# Mutating a minibinder against a RelE/StbE mRNA interferase

The target is the mRNA interferase RelE/StbE from Nitrosomonas.

Target sequence: MTYSVSIKQSALKSLKNIAHEDRLRIIAAIDQLKVSPTAGGVLKGEYSGLRRIRIGSYRVVYEIHDKKLTVLVIRIGHRREIYRRI

Starting minibinder: DKLKKLVRQYKFQLELYLRSSGSFSEETIQKFYDKFEKAKKENEGDDKKLLKALDEVVQEVMDEFDKANQ

Computed backbone of the complex, before any changes:
Amino acid sequence: MTYSVSIKQSALKSLKNIAHEDRLRIIAAIDQLKVSPTAGGVLKGEYSGLRRIRIGSYRVVYEIHDKKLTVLVIRIGHRREIYRRI
Amino acid sequence: DKLKKLVRQYKFQLELYLRSSGSFSEETIQKFYDKFEKAKKENEGDDKKLLKALDEVVQEVMDEFDKANQ
Repeated sequence: MTYSVSIKQSALKSLKNIAHEDRLRIIAAIDQLKVSPTAGGVLKGEYSGLRRIRIGSYRVVYEIHDKKLTVLVIRIGHRREIYRRI
Repeated sequence: DKLKKLVRQYKFQLELYLRSSGSFSEETIQKFYDKFEKAKKENEGDDKKLLKALDEVVQEVMDEFDKANQ
């Protein structure tokens, strides 16, 4: 069973501004979420319901919509900036 | 193989920008898919040229995304 990927426009803007080699690694990691949506660790507290994967210094914050079989990528950014506001 | 994995990654990147942004008509989406496939066909047998050509198609889509979403 595979999930589709949807991504917020703000995350697409962030992704475009990431250096080419890092961007390709992030893309590969997001692609793997189609078959392994629970690969990211769950986030707690204020970010409950969200998950994140780590790619070097970058993080991808996403959520799983099981009814729609969809992973929604919410934010992509450097680890020191990713949690300022979601 | 490594080449196939990179080609898949470029195509997935293209798809993310073309389909998730809401910025492009179906005609424009199909135009860029056709450009991507043409680049693959025209550069068979030369891996370095192939990857460069595919990256250029992706860069075009990313530039069009910026224009549409200023």

All structures and changes in binding described here are computed predictions, and none has been measured.

## The helices facing target Leu12 and Lys16

The first variant carries M62E, in the binder's third helix, where Met62 rests against target Lys16. Computed binding goes down sharply. The complex cannot be modelled with confidence, so there is no evidence that the glutamate pairs with the lysine. The starting design remains the current lead.

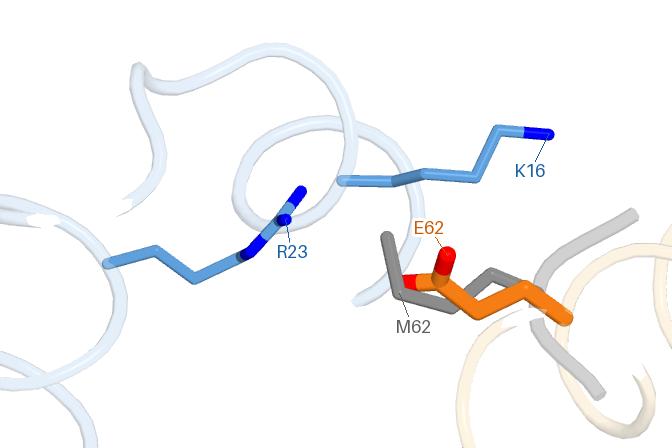
M62E beside target Lys16 and Arg23, with the old side chain in gray, the new one in orange and target residues in blue. These views use one predicted model apiece and draw its polar contacts as dashes; the text counts only contacts that most of the models share.

F12W/Y17F changes two aromatic residues in the first helix. Binder Phe12 sits among target Val5, Ile27, Ile30, Asp31 and Lys34, while binder Tyr17 lies against target Leu12 and hydrogen bonds to the backbone of Leu12 and Lys16. The variant is predicted to bind far more weakly, and it has no reliable placement on the target. Tryptophan adds bulk and phenylalanine lacks the hydrogen-bonding hydroxyl, so either mutation could be responsible.

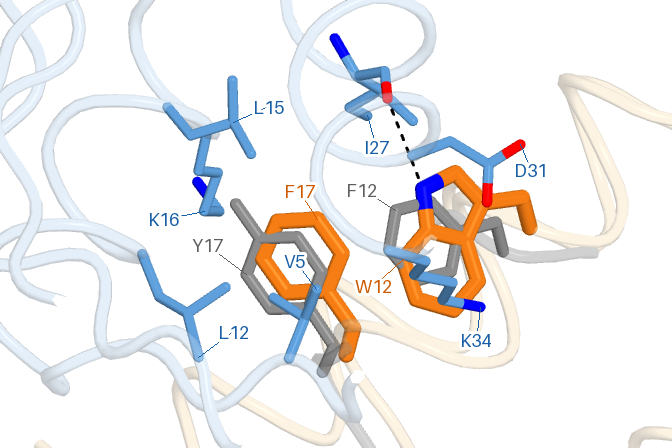
F12W/Y17F with target Val5, Leu12, Lys16, Ile27, Asp31 and Lys34.

M62R puts arginine in place of the methionine that touches target Lys16. Computed binding goes down. Binder Arg62 lies against target Arg23, bringing like charges together, which probably contributes to the loss. Elsewhere, binder Tyr10 loses its hydrogen bond to target His20, binder Gln13 its packing against target Arg23, and binder Tyr17 its hydrogen bond to the target's Leu12 backbone.

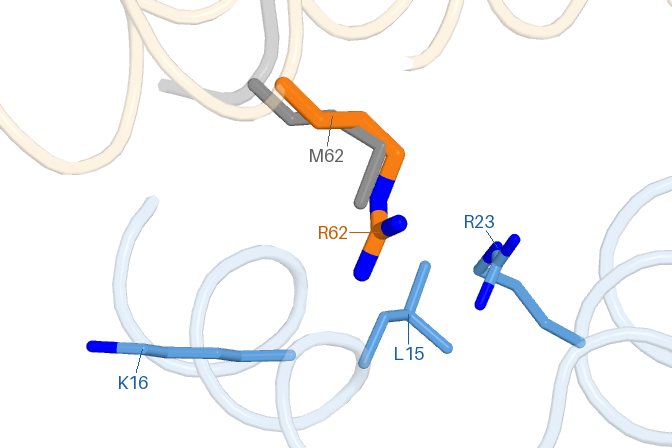
M62R near target Leu15, Lys16 and Arg23.

S21A alters a binder loop, where Ser21 forms a backbone hydrogen bond with target Gln9. Predicted binding is essentially unchanged, and the mutation is not kept. Ala21 only grazes that glutamine, suggesting that the hydrogen bond contributes little.

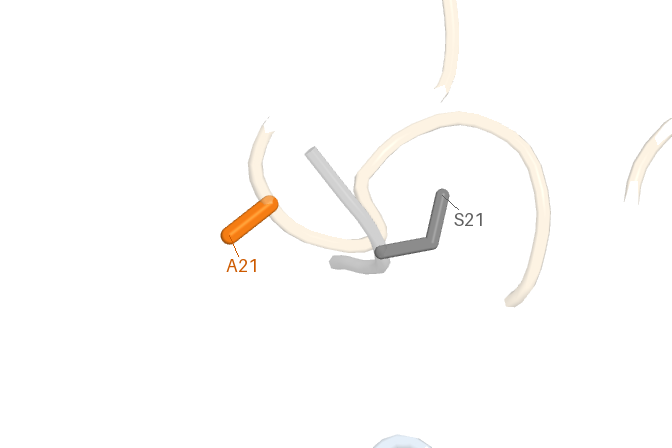
S21A, with the old binder laid onto the new pose and no target residue close enough to be drawn.

M62L exchanges the methionine beside target Lys16 for another hydrophobic residue of similar size. This variant is predicted to bind much more weakly. Binder Leu62 still rests on the lysine, so the contacts do not explain the drop. The site may prefer methionine's flexible, unbranched shape.

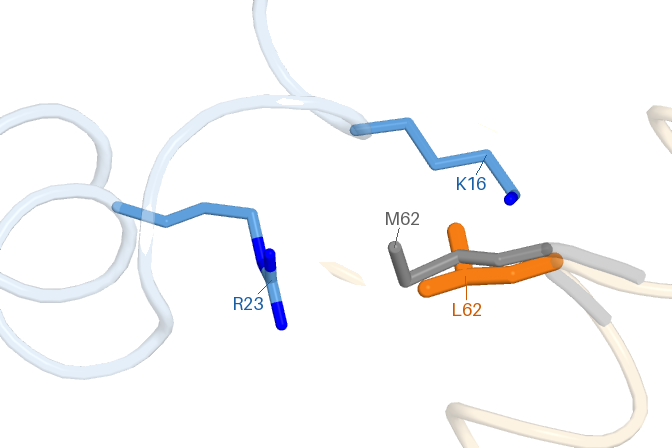
M62L alongside target Lys16 and Arg23.

## The first helix and the surface around target Ile27

In Q13R/Y17H, arginine replaces binder Gln13, which hydrogen bonds to target Arg23 and lies against both Arg23 and Ile27. Histidine replaces binder Tyr17, which bonds to the target backbone at Leu12 and Lys16. Computed binding falls steeply, and no dependable model of the complex emerges. The arginine may be repelled by target Arg23, and histidine may be too short to reach the backbone, but the effects cannot be separated.

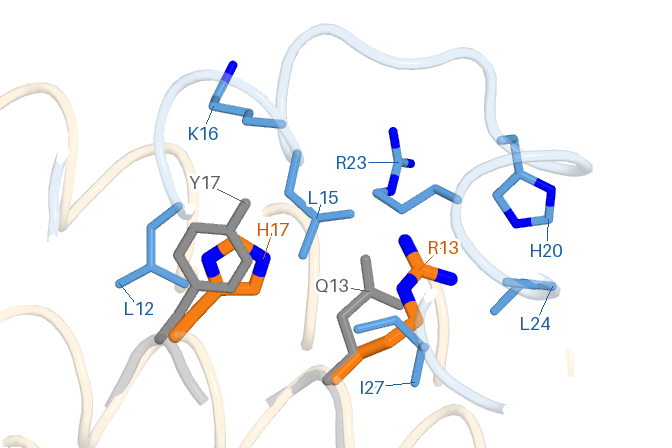
Q13R/Y17H laid onto the earlier design's pose, with target Leu12, Lys16, His20, Arg23 and Ile27.

R8D/Y10F changes binder Arg8, which forms a salt bridge with target Asp31, and binder Tyr10, which hydrogen bonds to target His20 and leans on target Leu24. The pair is predicted to bind far more weakly than the current lead. Phe10 keeps the leucine contact but has no hydroxyl for the histidine, and Asp8 makes no lasting contact with the target. Either lost polar interaction could matter, as could placing a negative charge near target Asp31.

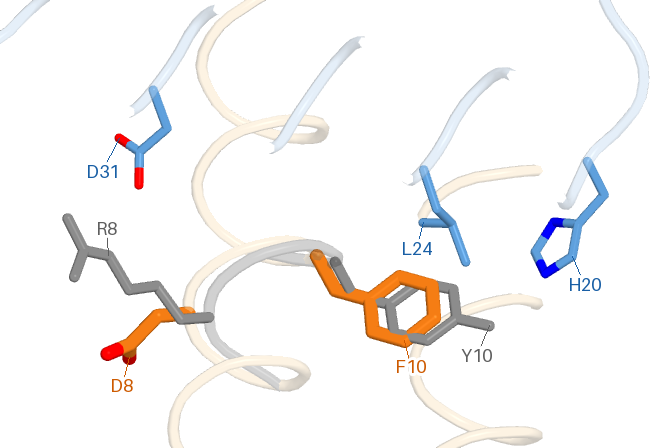
R8D/Y10F with target His20, Leu24 and Asp31.

L16F enlarges binder Leu16, which only brushes target Val5, Ile7, Leu12 and Ile27. Computed binding goes down by a wide margin, and the binder's position becomes uncertain. Light contact with a hydrophobic patch apparently need not mean that there is room for a rigid ring.

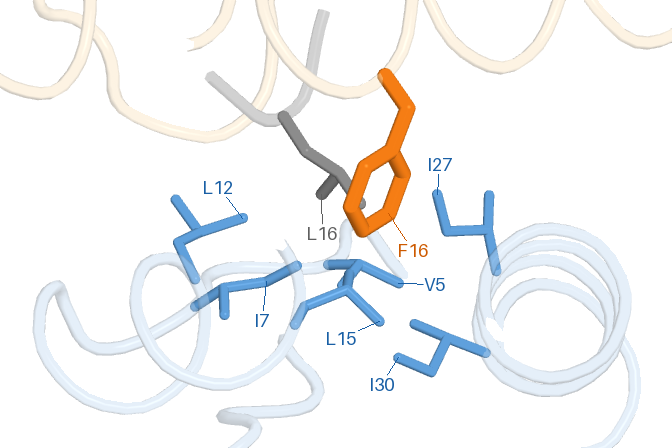
L16F among target Val5, Ile7, Leu12, Leu15, Ile27 and Ile30.

F12L puts a smaller hydrophobic side chain where binder Phe12 meets target Val5, Ile27, Ile30, Asp31 and Lys34. Much weaker binding is predicted, with no trustworthy bound structure. In this design, the interface seems to depend on the ring's broad coverage of the patch.

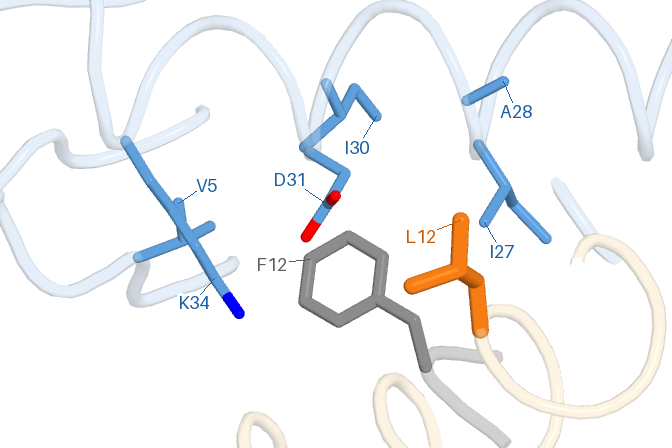
F12L facing target Val5, Ile27, Ile30, Asp31 and Lys34.

Q13L replaces the binder glutamine that hydrogen bonds to target Arg23 and sits against Arg23 and Ile27. Computed binding goes up, and this variant becomes the current lead. Binder Leu13 gives up the hydrogen bond but still touches both target residues, while binder Asp63 gains a salt bridge to target Lys16. Isoleucine and the carbon stem of arginine offer a largely nonpolar surface, which probably suits leucine better than a polar amide.

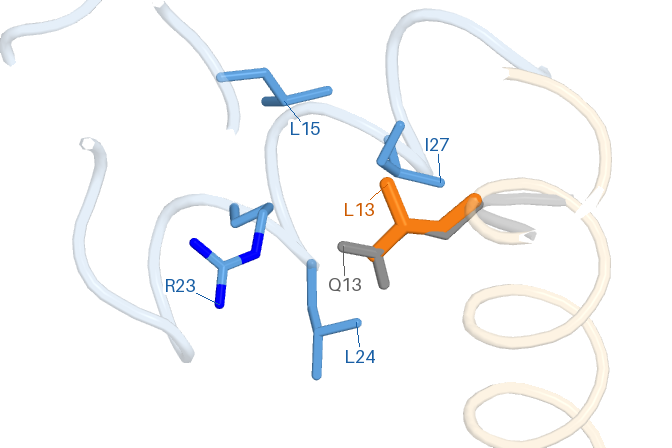
Q13L with target Leu15, Arg23, Leu24 and Ile27.

Built on that lead, L13K puts lysine where binder Leu13 meets target Arg23 and Ile27. The variant is predicted to bind far more weakly, and its arrangement on the target is unresolved. A positive charge is likely to be costly between a hydrophobic side chain and an arginine.

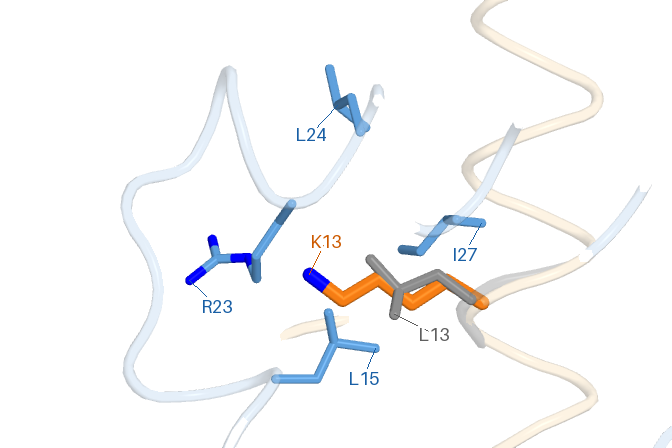
L13K near target Leu15, Arg23, Leu24 and Ile27.

L13G removes the same leucine side chain from its place against target Arg23 and Ile27. Computed binding drops heavily. Binder Gly13 hardly reaches the isoleucine, binder Tyr10 loses its hydrogen bond to target His20, and binder Leu16 loses packing against target Ile7, although binder Phe65 picks up target Gln9. Glycine probably leaves a gap at the interface, and its flexibility may also loosen the helix.

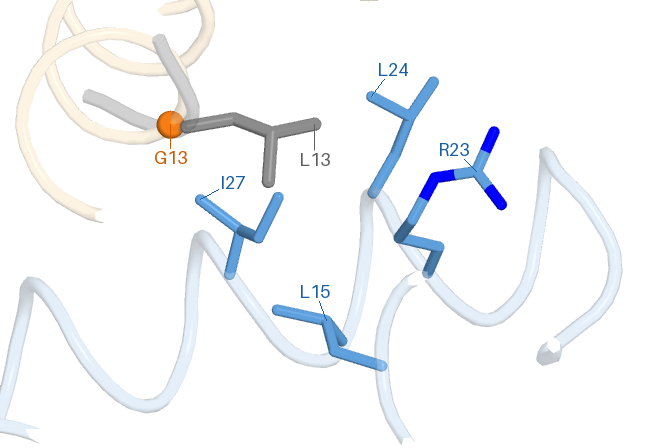
L13G opposite target Leu15, Arg23, Leu24 and Ile27.

## The third helix and its neighbors on the first

F12Y/N69K adds a hydroxyl to binder Phe12, in the patch around target Val5 and Ile30, and replaces binder Asn69, which only skims target Gln9 and Lys13 in the current lead. Predicted binding is much weaker. Binder Tyr12 retains target Ile27, Asp31 and Lys34 but loses Val5 and Ile30, and the salt bridge from binder Arg8 to target Asp31 disappears. Binder Lys69 now lies against target Lys13, and binder Phe65 against target Gln9. The hydroxyl may fit the nonpolar patch poorly, though the added lysine could share the blame.

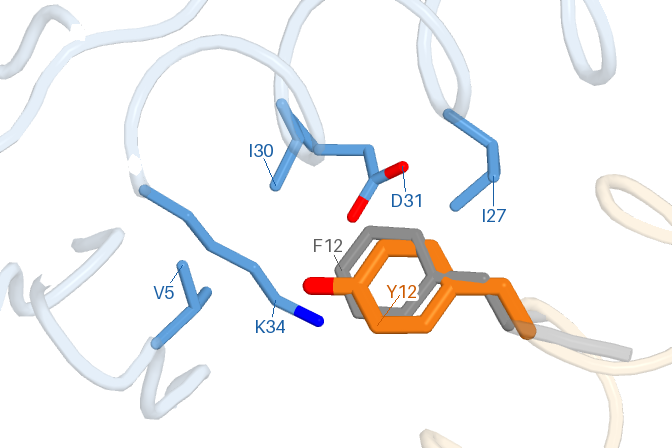
F12Y with target Val5, Ile27, Ile30, Asp31 and Lys34.

D63E lengthens binder Asp63, the salt-bridge partner of target Lys16, by one carbon. Computed binding stays about level, and the current lead keeps its aspartate. Glu63 has no persistent contact with the target, which suggests that this bridge is dispensable and was not the main benefit of Q13L.

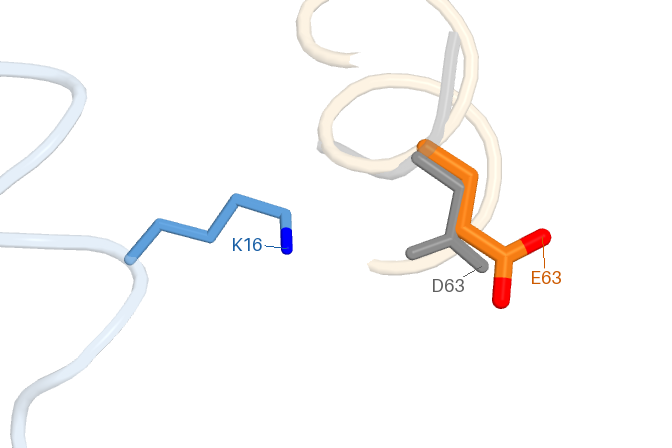
D63E beside target Lys16.

F12K/Y17V replaces both the binder ring covering the target's Val5 and Ile30 patch and the tyrosine bonded to the target backbone at Leu12 and Lys16. The variant is predicted to bind far more weakly. Binder Lys12 forms a salt bridge with target Asp31, which binder Arg8 loses, and leaves the rest of the patch. Binder Val17 touches target Leu12 but makes no hydrogen bonds to that backbone.

Elsewhere, binder Leu13 parts from target Arg23, and binder Ser21 loses its bond to target Gln9. Binder Leu16 gains contact with target Val5, and binder Asp55 a salt bridge to target Arg23. The new interactions apparently cannot make up for the lost packing and hydrogen bonds, though each mutation's share is unknown.

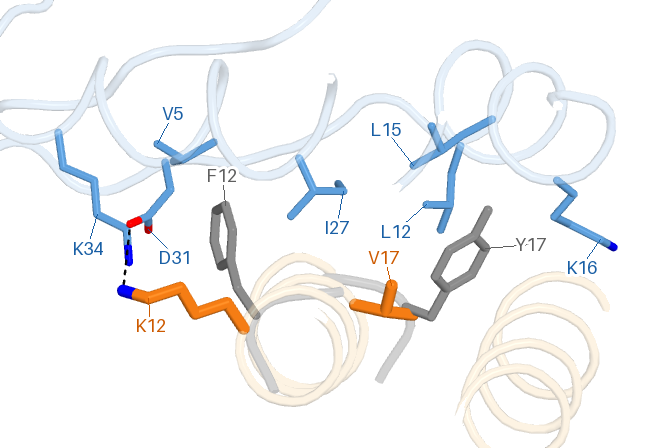
F12K/Y17V with target Val5, Leu12, Lys16, Ile27, Asp31 and Lys34.

L13K/D55A changes binder Leu13, which sits against target Arg23 and Ile27, and binder Asp55, which hydrogen bonds to target His20. Computed binding goes far down, with no convincing model of the complex. L13K alone causes a large loss in the same lead, so this variant says little about the value of Asp55.

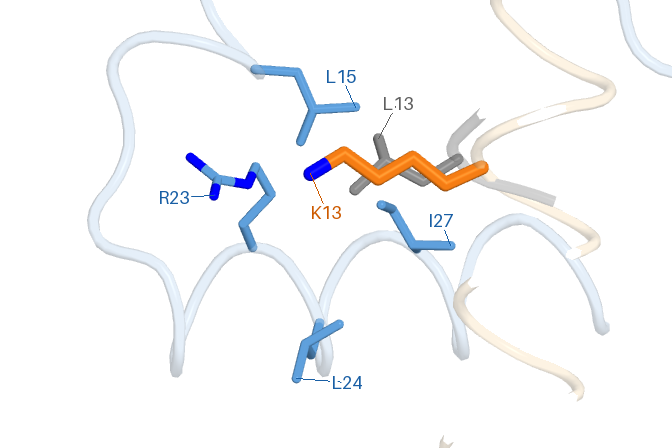
L13K among target Leu15, Arg23, Leu24 and Ile27.

Q9I/F65W alters both helices. Binder Gln9 touches target Ala28, and binder Phe65 rests on target Leu12 and Lys13. The variant is predicted to bind more tightly and becomes the current lead, with Q13L retained. Binder Ile9 keeps the alanine contact and adds target Ile27 and Asp31, while binder Trp65 keeps its predecessor's contacts and extends to target Gln9. Wider packing plausibly explains the gain, but neither mutation is tested alone, so neither can take the credit.

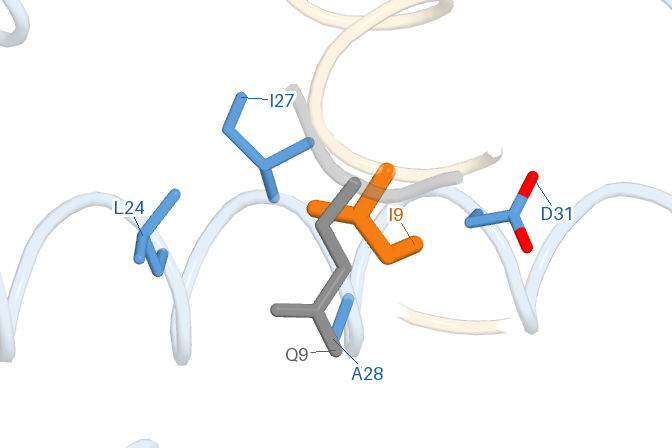
Q9I with target Leu24, Ile27, Ala28 and Asp31.

K4E/F12L reverses the charge of binder Lys4, which has no stable contact with the target, and shrinks binder Phe12, still set among target Val5, Ile27, Ile30, Asp31 and Lys34. Computed binding is about the same, and neither mutation is carried forward. Binder Glu4 also finds no steady partner, and binder Leu12 keeps only target Ile27, Asp31 and Lys34. Binder Leu16 gains packing against target Val5 and binder Ser21 against target Gln9, while binder Ile9 loses target Asp31.

The result contrasts with the large loss from F12L in the starting design. The mutations accumulated since may make the interface less dependent on the ring, although a contribution from K4E cannot be excluded.

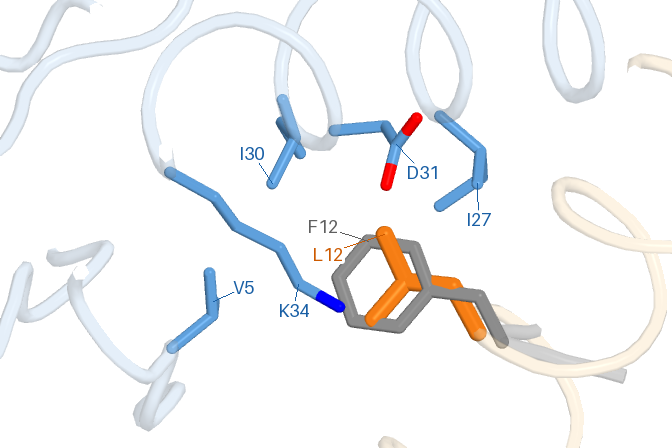
F12L near target Val5, Ile27, Ile30, Asp31 and Lys34.

## The interface as a whole

The best design carries Q9I/Q13L/F65W. It is predicted to bind far more tightly than the starting design, and its interface is modelled with confidence.

Final sequence: DKLKKLVRIYKFLLELYLRSSGSFSEETIQKFYDKFEKAKKENEGDDKKLLKALDEVVQEVMDEWDKANQ

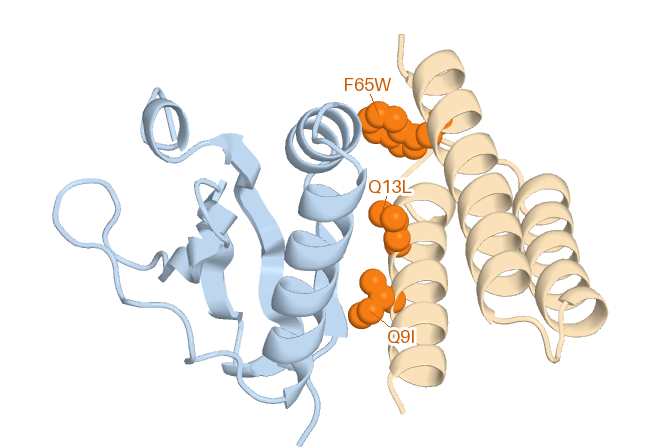
The whole final complex, with the target in pale blue, the binder in pale orange and the side chains that differ from the start as orange spheres.

The predictions favor a hydrophobic face on the binder's first helix, centered on target Ile27. Leucine at binder position 13 has the clearest support, outperforming glutamine, lysine and glycine. Phenylalanine is the safest choice at position 12, where leucine is tolerated only in the improved design alongside K4E. Position 16 prefers leucine to phenylalanine. Isoleucine at position 9 and tryptophan at position 65 are favored as a pair, and methionine does best at position 62, against target Lys16 and Arg23.

Around this core, the favored design keeps binder Arg8 paired with target Asp31, binder Tyr10 bonded to target His20, and binder Tyr17 bonded to the target backbone at Leu12 and Lys16, although these positions are changed only in double mutants. The polar contacts of binder Ser21 and Asp63 appear to matter little.

The predictions argue against positive charge near target Arg23, whether from binder position 13 or 62, and against glutamate or leucine at position 62. Variants with a larger or more polar residue at position 12 also fare poorly, though each carries a second mutation. Overall, computed binding benefits more from well-fitted nonpolar side chains than from added charges.